Fitting an antibody to the helical face of an EexN family lipoprotein

How do you grip a helix on which greasy and charged side chains sit side by side? That is the problem posed by this bacterial EexN family lipoprotein. Its leucines and valines offer nonpolar surface to bury, but they lie among glutamates, lysines and an arginine, whose charges are costly to take out of water without a partner.

The target sequence is: MRKLISLCVLSISLLACSEQTITVEQFKSDQVLLNKYLEKCKNGELHKEDINCINANQANKLLVLEAERKQLLSK

The binder is an antibody Fv, which starts as: VH: EVQLQQPGPVLVKPGPSVKISCKASGFTFTESLMHWVKQSHGKSLEWIGLVLVRSGETYYNQQFKGKATLTVDTSSSTAYMDLNSLTSEDSAVYYCTREDPRVLALGVWGTGTTVTVSS VL: QIVLTQSPALMAASPGEKVTITCSVSSSISTSELHWYQQKSETSPKPWIYGASNLASGVPVRFSGSGSGTSYSLTISSMEAEDAATYYCQQTSEIPWTFGGGTKLEIK

Computed backbone of the complex, before any changes:
């Protein structure tokens, strides 16, 4: 039971109470989660300056570079 | 022999732009991650950005977004950095570098271009 | 962004002395993401140590690197005149890549 049931039942600032910061490492290790957030950031569902958009974009850049390096090293 | 050739010192006025070339030889240019680095007045090195030469995709240090534009010309094996809206703060030595993909270090450095913006 | 703090900013050593310079990193990174460069006056930086402890080609064995997490060092077991230079650490863990402020090492 780790439903982050908003304990802020009230004024119902649900997003503020339920929103979790997803780290760059978490995004790098979960491509499905990463793609979900990249789409939310691109389509405006999340503001560009949202910490999760910042972290998702950082993770994506690092993964793109990792893939490029792997290709450069393959024969 | 692996080399990155850059032009010698340039003196420019405030306001316009300057485009700095980085001619690669001795390796396959299209198989490169090319970076640019600023070193001003004996200060530490600042990373400007990189370009994936194969695709032309670029990533910038936010500090240099809007100031620097990184491009490549694969037909001439040359990377370029365009610095716009020059001010005295842009006076520095600028290096192009090639990343070593095995170790993530900047393995090959250009000869450096000293840009002096004088008013 | 990740801040790299080098210490000392300036030092001198006599021939034969052991030299240690340090790089403090504002958040923990992998050893594979910490690199050192040597720069002599009027020249481009040269890769010196990569991945915290691996000597670049041509680097004398009196140089070594160590560290993990937030604390890294470059050591010269016995100072020689040709080792006088400025040394920079760099991280490649997070964009933007960042460098330390440098350590200028002089021969006494």
């Amino acid at each position: 039971m780790r439903k982050l049931i908003s304990l802020c039942v009230l004024s119902i600032s649900l997003l503020a109470c339920s929103e979790q910061t997803i780290t760059v490492e978490q995004f790098k290790s979960d491509q499905v989660l990463l793609n979900k957030y990249l789409e939310k950031c691109k389509n405006g569902e999340l503001h560009k300056e949202d910490i999760n958009c910042i972290n998702a974009n950082q993770a994506n850049k690092l993964l793109v570079l990792e893939a490029e390096r792997k290709q450069l090293l393959s024969k | 022999e692996v080399q990155l050739q850059q032009p010698g010192p340039v003196l420019v006025k405030p306001g316009p732009s300057v485009k700095i070339s980085c001619k690669a030889s001795g390796f396959t240019f299209t198989e490169s991650l090319m970076h640019w680095v600023k070193q001003s007045h004996g200060k530490s090195l600042e990373w400007i950005g990189l370009v994936l030469v194969r695709s032309g995709e670029t990533y910038y240090n936010q500090q240099f977004k809007g100031k620097a534009t990184l491009t490549v010309d694969t037909s001439s094996s040359t990377a370029y950095m365009d610095l716009n809206s020059l001010t005295s703060e842009d006076s520095a030595v600028y290096y192009c570098t090639r990343e070593d993909p095995r170790v993530l270090a900047l393995g090959v450095w250009g000869t450096g271009t000293t840009v002096t913006v004088s008013s | 962004q990740i801040v790299l703090t080098q210490s000392p900013a300036l030092m001198a050593a006599s021939p034969g002395e052991k030299v240690t310079i340090t790089c403090s990193v504002s958040s923990s990174i992998s050893t594979s993401e910490l690199h050192w460069y040597q720069q002599k006056s009027e020249t481009s930086p040269k890769p010196w140590i990569y991945g915290a402890s691996n000597l670049a080609s041509g680097v004398p064995v009196r140089f070594s690197g160590s560290g993990s997490g937030t604390s890294y060092s470059l050591t010269i077991s016995s100072m020689e005149a040709e080792d006088a230079a400025t040394y920079y650490c760099q991280q490649t863990s997070e964009i933007p890549w960042t460098f330390g402020g440098g350590t200028k090492l002089e021969i006494k």

All structures and binding effects here are computed rather than measured, and they may be mistaken. Antibody residues carry H: or L: for the heavy or light chain, target residues have no prefix, and numbering runs sequentially along each chain.

At the start, H:Leu50, H:Leu52, H:Tyr59 and L:Trp97 gather around the target's Leu65. Salt bridges join H:Arg54 to Glu68 and H:Glu99 to Arg69, while H:Pro101 covers Leu72 and Leu73 farther along the helix. Each candidate is built from and compared with the best design so far, called the reference.

What does H:Ser32Leu + H:Leu33Glu + H:Arg102Leu do? It is expected to reduce affinity sharply. In the reference, H:Ser32 and H:Leu33 of CDR-H1 graze Leu72 and rest against Arg69, respectively, while H:Arg102 of CDR-H3 lies on Leu73. A glutamate near Arg69 and a leucine near Leu73 sound complementary, but the candidate has no reliable modelled pose, so its contacts cannot explain the result.

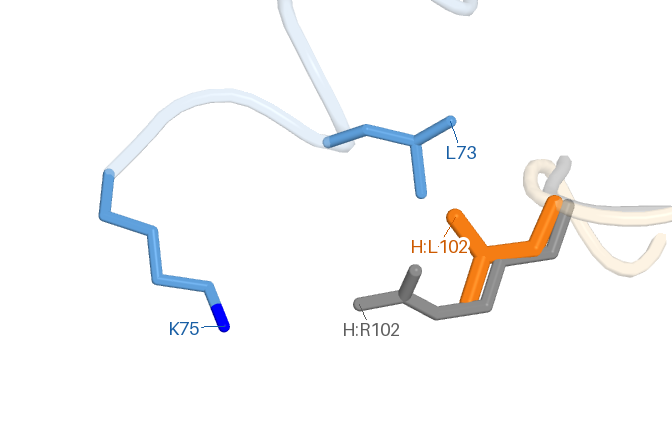
H:Arg102Leu is overlaid on the reference pose near Leu73 and Lys75, with the old side chain gray, the new one orange and target residues blue. Throughout, dashed lines are the polar contacts of just the one model drawn; the discussion ignores those that don't recur across predictions.

How does H:Ser32His + H:Leu52Val fare? A large reduction in affinity is expected. The histidine only grazes Leu72, as the serine does. In CDR-H2, the shorter valine keeps Glu68 but no longer reaches Leu65. Elsewhere, H:Glu99 gains packing against Arg69, but H:Glu31 and H:Pro101 lose Leu72 and H:Tyr59 loses Val64. Poorer coverage of the nonpolar surface is a plausible cause.

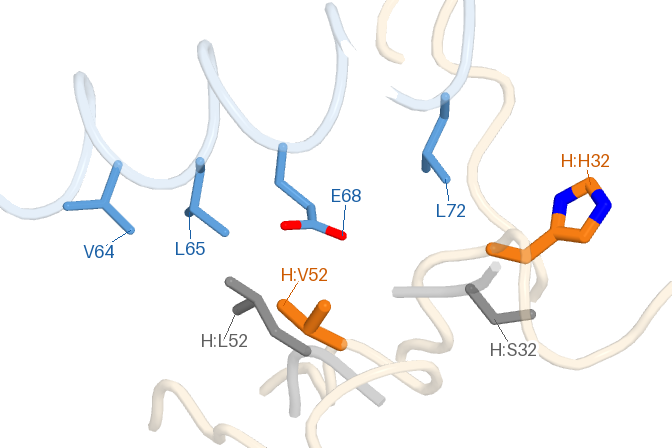
H:Leu52Val and H:Ser32His appear with Val64, Leu65, Glu68 and Leu72.

What about H:Glu31Ile + H:Pro101Gln? This pair is expected to reduce affinity greatly. H:Glu31 normally leans on Leu72, and H:Pro101 touches Arg69, Leu72 and Leu73. Trading a rigid nonpolar ring for a flexible amide could unsettle CDR-H3, but no dependable pose emerges to support that idea.

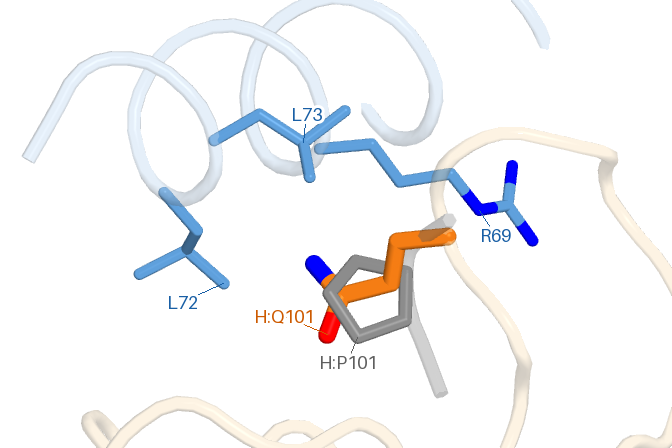
H:Pro101Gln is shown beside Arg69, Leu72 and Leu73.

Where does H:Leu33Phe + L:Ser93Asn + L:Ile95Leu lead? It is expected to reduce affinity. The phenylalanine keeps Arg69 and adds Leu65, Glu68 and Leu72, yet H:Pro101 loses Leu72 and H:Tyr59 loses Val64. In CDR-L3, L:Asn93 gives up a faint touch on Leu62, and L:Leu95 retains Leu62 and the backbone hydrogen bond to Gln58 but drops Lys61. The large ring may win its contacts at its neighbors' expense.

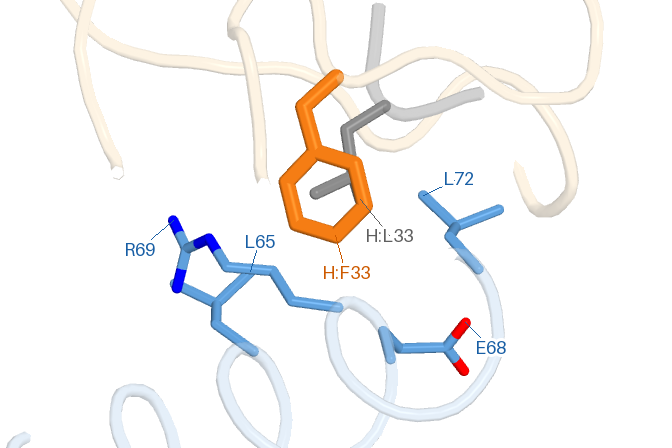
H:Leu33Phe is drawn with Leu65, Glu68, Arg69 and Leu72.

What happens with H:Tyr59Asp + H:Arg102Leu + H:Leu104Asp? Predicted affinity falls steeply, and the candidate cannot be placed on the target with confidence. In the reference, H:Tyr59 spans Lys61, Val64 and Leu65, H:Arg102 meets Leu73, and H:Leu104 lies along Arg69. Short aspartates probably cannot replace that packing, even with positive charges nearby.

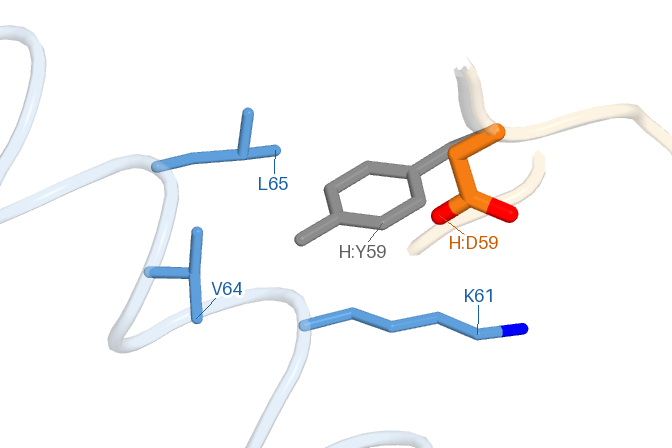
H:Tyr59Asp is laid onto the reference pose beside Lys61, Val64 and Leu65.

How does H:Tyr59Phe + L:Glu94Tyr compare? It is expected to enhance affinity. H:Phe59 covers Lys61, Val64 and Leu65 without needing a hydroxyl. Where L:Glu94 only brushes Gln58, the tyrosine settles against Val24, Glu25 and Gln58 and forms a hydrogen bond to Glu25. H:Leu52 loses Leu65, but the wider light-chain footprint probably outweighs this, though neither edit is tested alone. Both carry forward into the new reference.

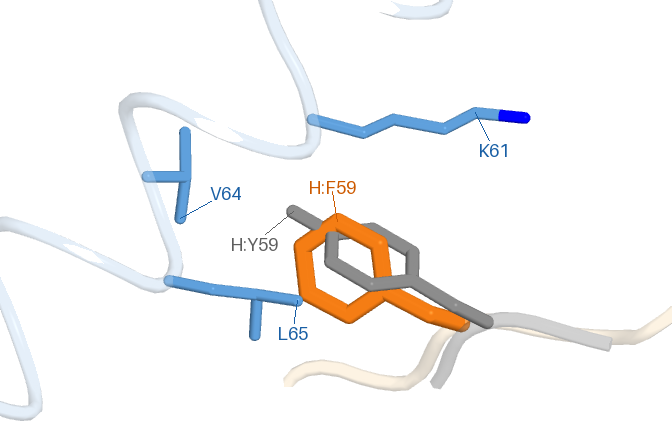
H:Tyr59Phe appears alongside Lys61, Val64 and Leu65.

What comes of H:Leu50His + L:Tyr94Phe? The pair is expected to reduce affinity substantially. H:His50 still touches Leu65, but sets a polar ring against a greasy side chain. L:Phe94 keeps only Val24, losing Gln58 and both the packing and the hydrogen bond at Glu25. This hydroxyl appears more useful than the one on H:Tyr59, although the histidine could also be responsible.

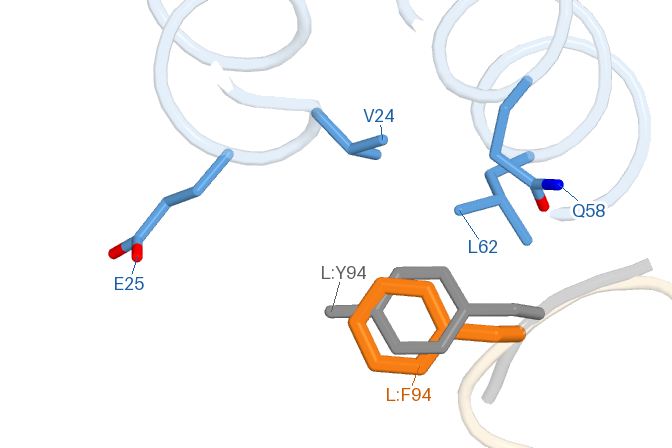
L:Tyr94Phe is shown with Val24, Glu25, Gln58 and Leu62.

And H:Glu31Asp + H:Leu33Phe + L:Tyr94Gln? Affinity is expected to be much reduced. H:Asp31 keeps Leu72 and adds a salt bridge to Lys75, though that lysine also ends up near the positive H:Arg54. H:Phe33 again spreads across the helix while H:Pro101 loses Leu72. L:Gln94 merely skims the target, and L:Trp97 loses Leu62 and Leu65. The new ion pair seems too little to offset the lost packing.

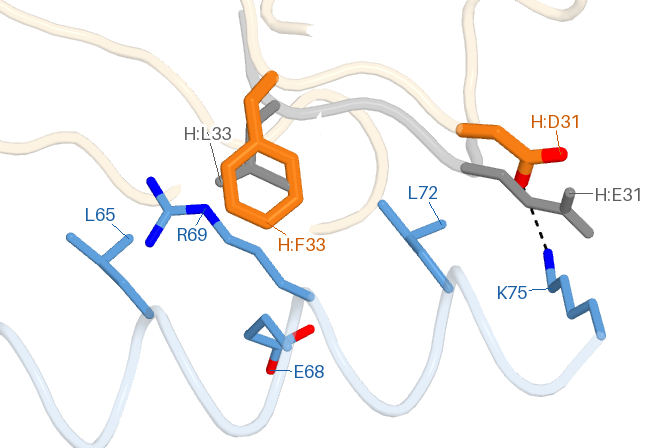
H:Leu33Phe and H:Glu31Asp are drawn with Leu65, Glu68, Arg69, Leu72 and Lys75.

What is the effect of H:Ser32Asp + H:Glu99Arg + L:Tyr94Glu? These edits are expected to reduce affinity severely. With no trustworthy pose, only the old contacts offer clues. H:Ser32 hardly engages Leu72, but H:Glu99 pairs with Arg69 and L:Tyr94 bonds to Glu25. Both of those partners would now face a like charge, making repulsion a reasonable guess.

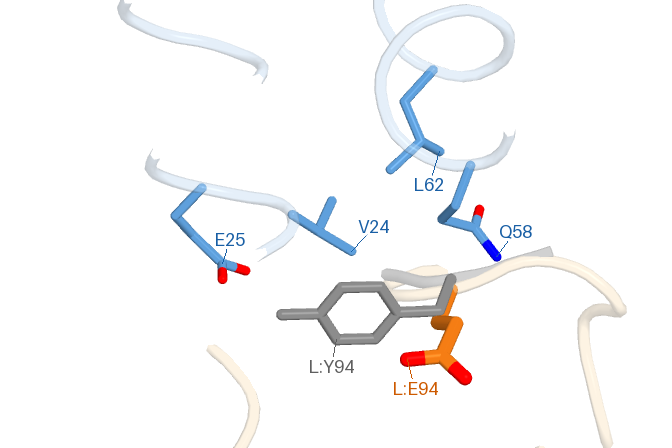
L:Tyr94Glu is superimposed on the reference pose near Val24, Glu25, Gln58 and Leu62.

How does H:Pro101Leu + H:Leu104Lys + L:Ile95Leu turn out? This candidate is expected to enhance affinity. H:Leu101 lets go of Arg69 but holds Leu72 and Leu73. H:Lys104 lies along Arg69 as the leucine did, despite their like charges, and adds a salt bridge to Glu66. Lysine may suit this spot because it has both a hydrocarbon stem and a charged tip.

L:Leu95 keeps the isoleucine's contacts and adds Leu65, while L:Trp97 loses Leu62 and Leu65 and L:Tyr94 loses Gln58. The same leucine appeared in an earlier candidate with lower predicted affinity, so its own contribution is uncertain. All three edits join the reference.

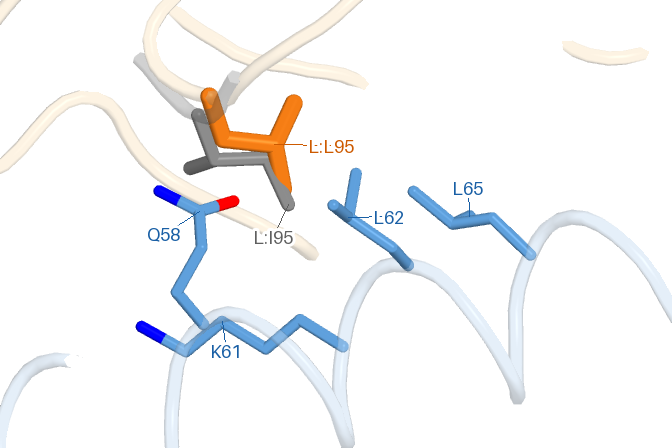
L:Ile95Leu is pictured with Gln58, Lys61, Leu62 and Leu65.

What does L:Ser93Asp + L:Tyr94Phe + L:Leu95Phe bring? A reduction in affinity is expected. L:Phe95 makes the same contacts as the leucine, and L:Trp97 regains Leu62. However, L:Asp93 replaces a nearly idle serine with a negative charge near Glu25, and L:Phe94 holds only Val24, losing Glu25 and Leu62. Both changes suggest that Glu25 is better served by a hydrogen bond donor.

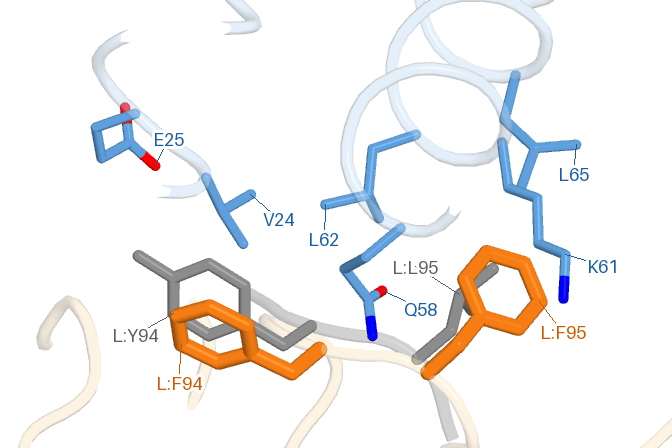
L:Leu95Phe and L:Tyr94Phe appear with Val24, Glu25, Gln58, Lys61, Leu62 and Leu65.

What about H:Leu50Phe + L:Tyr94Trp? Together they are expected to reduce affinity by a wide margin. The reference has H:Leu50 on Leu65 and L:Tyr94 against Val24, Glu25 and Leu62. Both replacements are bulkier and might crowd these places, but without a credible pose that remains speculation.

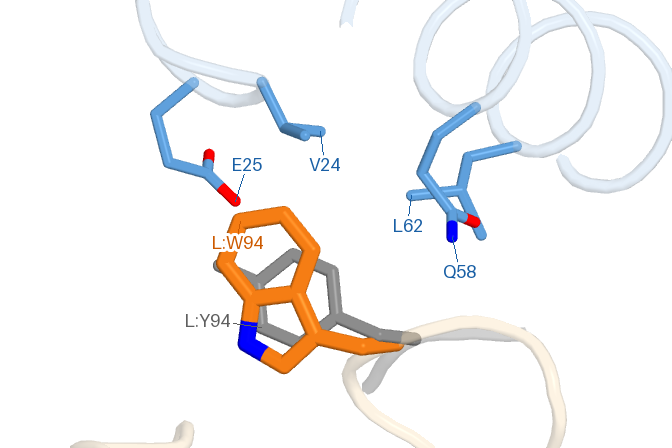
L:Tyr94Trp is overlaid on the reference pose with Val24, Glu25, Gln58 and Leu62.

How does H:Glu31Phe + H:Leu50Gly + H:Leu101Met perform? It is expected to reduce affinity. H:Phe31 adds Lys75 to the existing Leu72 contact, and H:Met101 adds Arg69 to Leu72 and Leu73. Glycine, though, has no side chain to offer Leu65. L:Leu95 loses that residue too, and H:Phe59 loses Lys61 and Val64. Gains at the end of the helix apparently fail to repay losses at the center of the site.

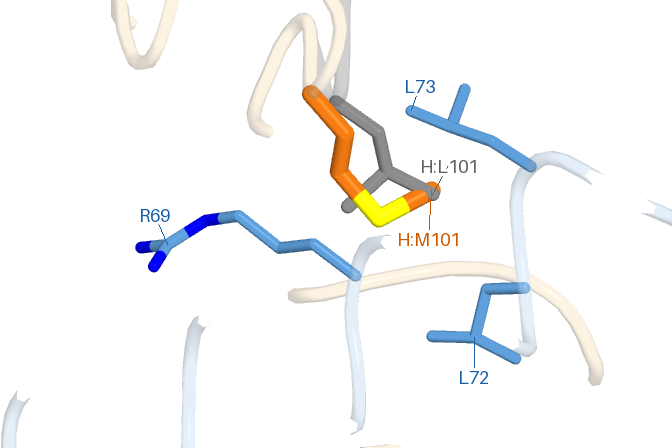
H:Leu101Met is shown next to Arg69, Leu72 and Leu73.

What follows from H:Leu52Val + H:Phe59Trp + L:Tyr94Arg? Expected affinity drops sharply. H:Val52 keeps Glu68, and H:Trp59 preserves the phenylalanine's packing while adding a hydrogen bond to the backbone of Lys61. H:Thr58 also gains a backbone hydrogen bond with that lysine. But L:Arg94 scarcely reaches Glu25 despite its opposite charge, and L:Leu95 loses Gln58, Lys61 and Leu65. The loosening of CDR-L3 is the likeliest cost.

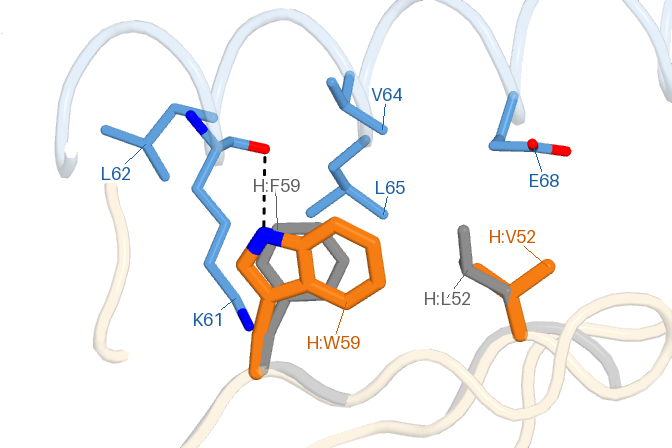
H:Phe59Trp and H:Leu52Val are drawn with Lys61, Leu62, Val64, Leu65 and Glu68, with the old binder laid onto the new pose.

Where does H:Leu33Ser + H:Glu57Trp land? The combination is expected to reduce affinity. In CDR-H2, the tryptophan turns a glancing contact with Val64 into real packing, but H:Phe59 loses that same valine. The small H:Ser33 leaves Arg69, and H:Glu31 leaves Leu72. Although H:Leu52 picks up Leu65 and H:Leu101 picks up Arg69, this reshuffling seems not to replace what is lost.

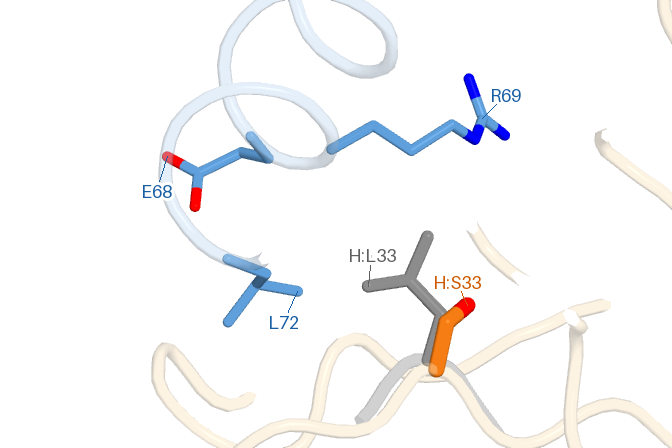
H:Leu33Ser is pictured beside Glu68, Arg69 and Leu72.

What happens with H:Leu33Lys + L:Ser93Leu? Affinity is expected to be reduced. H:Lys33 gives up Arg69 and only grazes Leu65 and Leu72, while L:Leu93 remains about as marginal as the serine. H:Leu52 gains Leu65, and H:Leu101 gains packing and a backbone hydrogen bond with Arg69. That arginine is no longer close to the charge of H:Lys104, but it also loses its salt bridge to H:Glu99, perhaps because the new lysine disturbs the pairing.

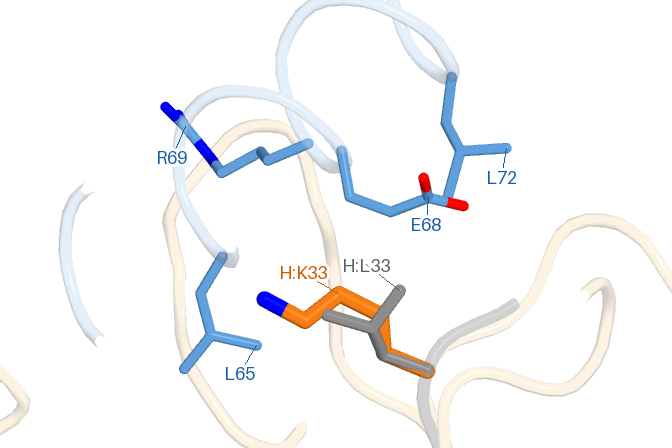
H:Leu33Lys appears with Leu65, Glu68, Arg69 and Leu72.

The best design overall carries H:Tyr59Phe + H:Pro101Leu + H:Leu104Lys + L:Glu94Tyr + L:Ile95Leu. These edits are expected to enhance affinity greatly over the start, and the interface is modelled with confidence.

Its sequence is: VH: EVQLQQPGPVLVKPGPSVKISCKASGFTFTESLMHWVKQSHGKSLEWIGLVLVRSGETFYNQQFKGKATLTVDTSSSTAYMDLNSLTSEDSAVYYCTREDLRVKALGVWGTGTTVTVSS VL: QIVLTQSPALMAASPGEKVTITCSVSSSISTSELHWYQQKSETSPKPWIYGASNLASGVPVRFSGSGSGTSYSLTISSMEAEDAATYYCQQTSYLPWTFGGGTKLEIK

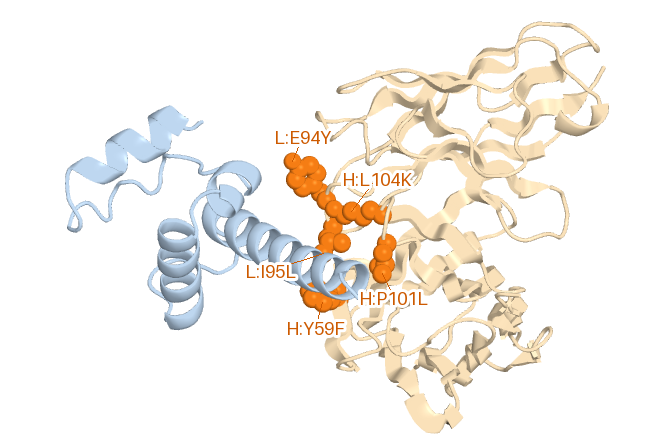
The whole final complex shows the target in pale blue and the binder in pale orange, with side chains that differ from the start as orange spheres.

So what does this target want? The predictions favor nonpolar cover along the helix: H:Leu50 and L:Leu95 on Leu65, an aromatic ring such as H:Phe59 across Lys61, Val64 and Leu65, and H:Leu101 on Leu72 and Leu73. They also favor keeping H:Leu33 against Arg69 and H:Leu52 against Glu68. Around that core, charges find specific partners, with H:Arg54 at Glu68, H:Glu99 at Arg69 and H:Lys104 at Glu66. On the light chain, L:Leu95 holds a backbone hydrogen bond to Gln58, and L:Tyr94 supplies both a ring for Val24 and a hydrogen bond for Glu25. Every candidate that replaces this tyrosine has lower predicted affinity.

Because the edits come in groups, these preferences are inferences. Within that limit, the predictions argue against shrinking the central side chains or making them polar, adding bulk at H:Leu33 or H:Leu50, placing acids near Glu25, and breaking the salt bridge to Arg69. They favor new contacts that widen the interface while leaving its nonpolar center covered.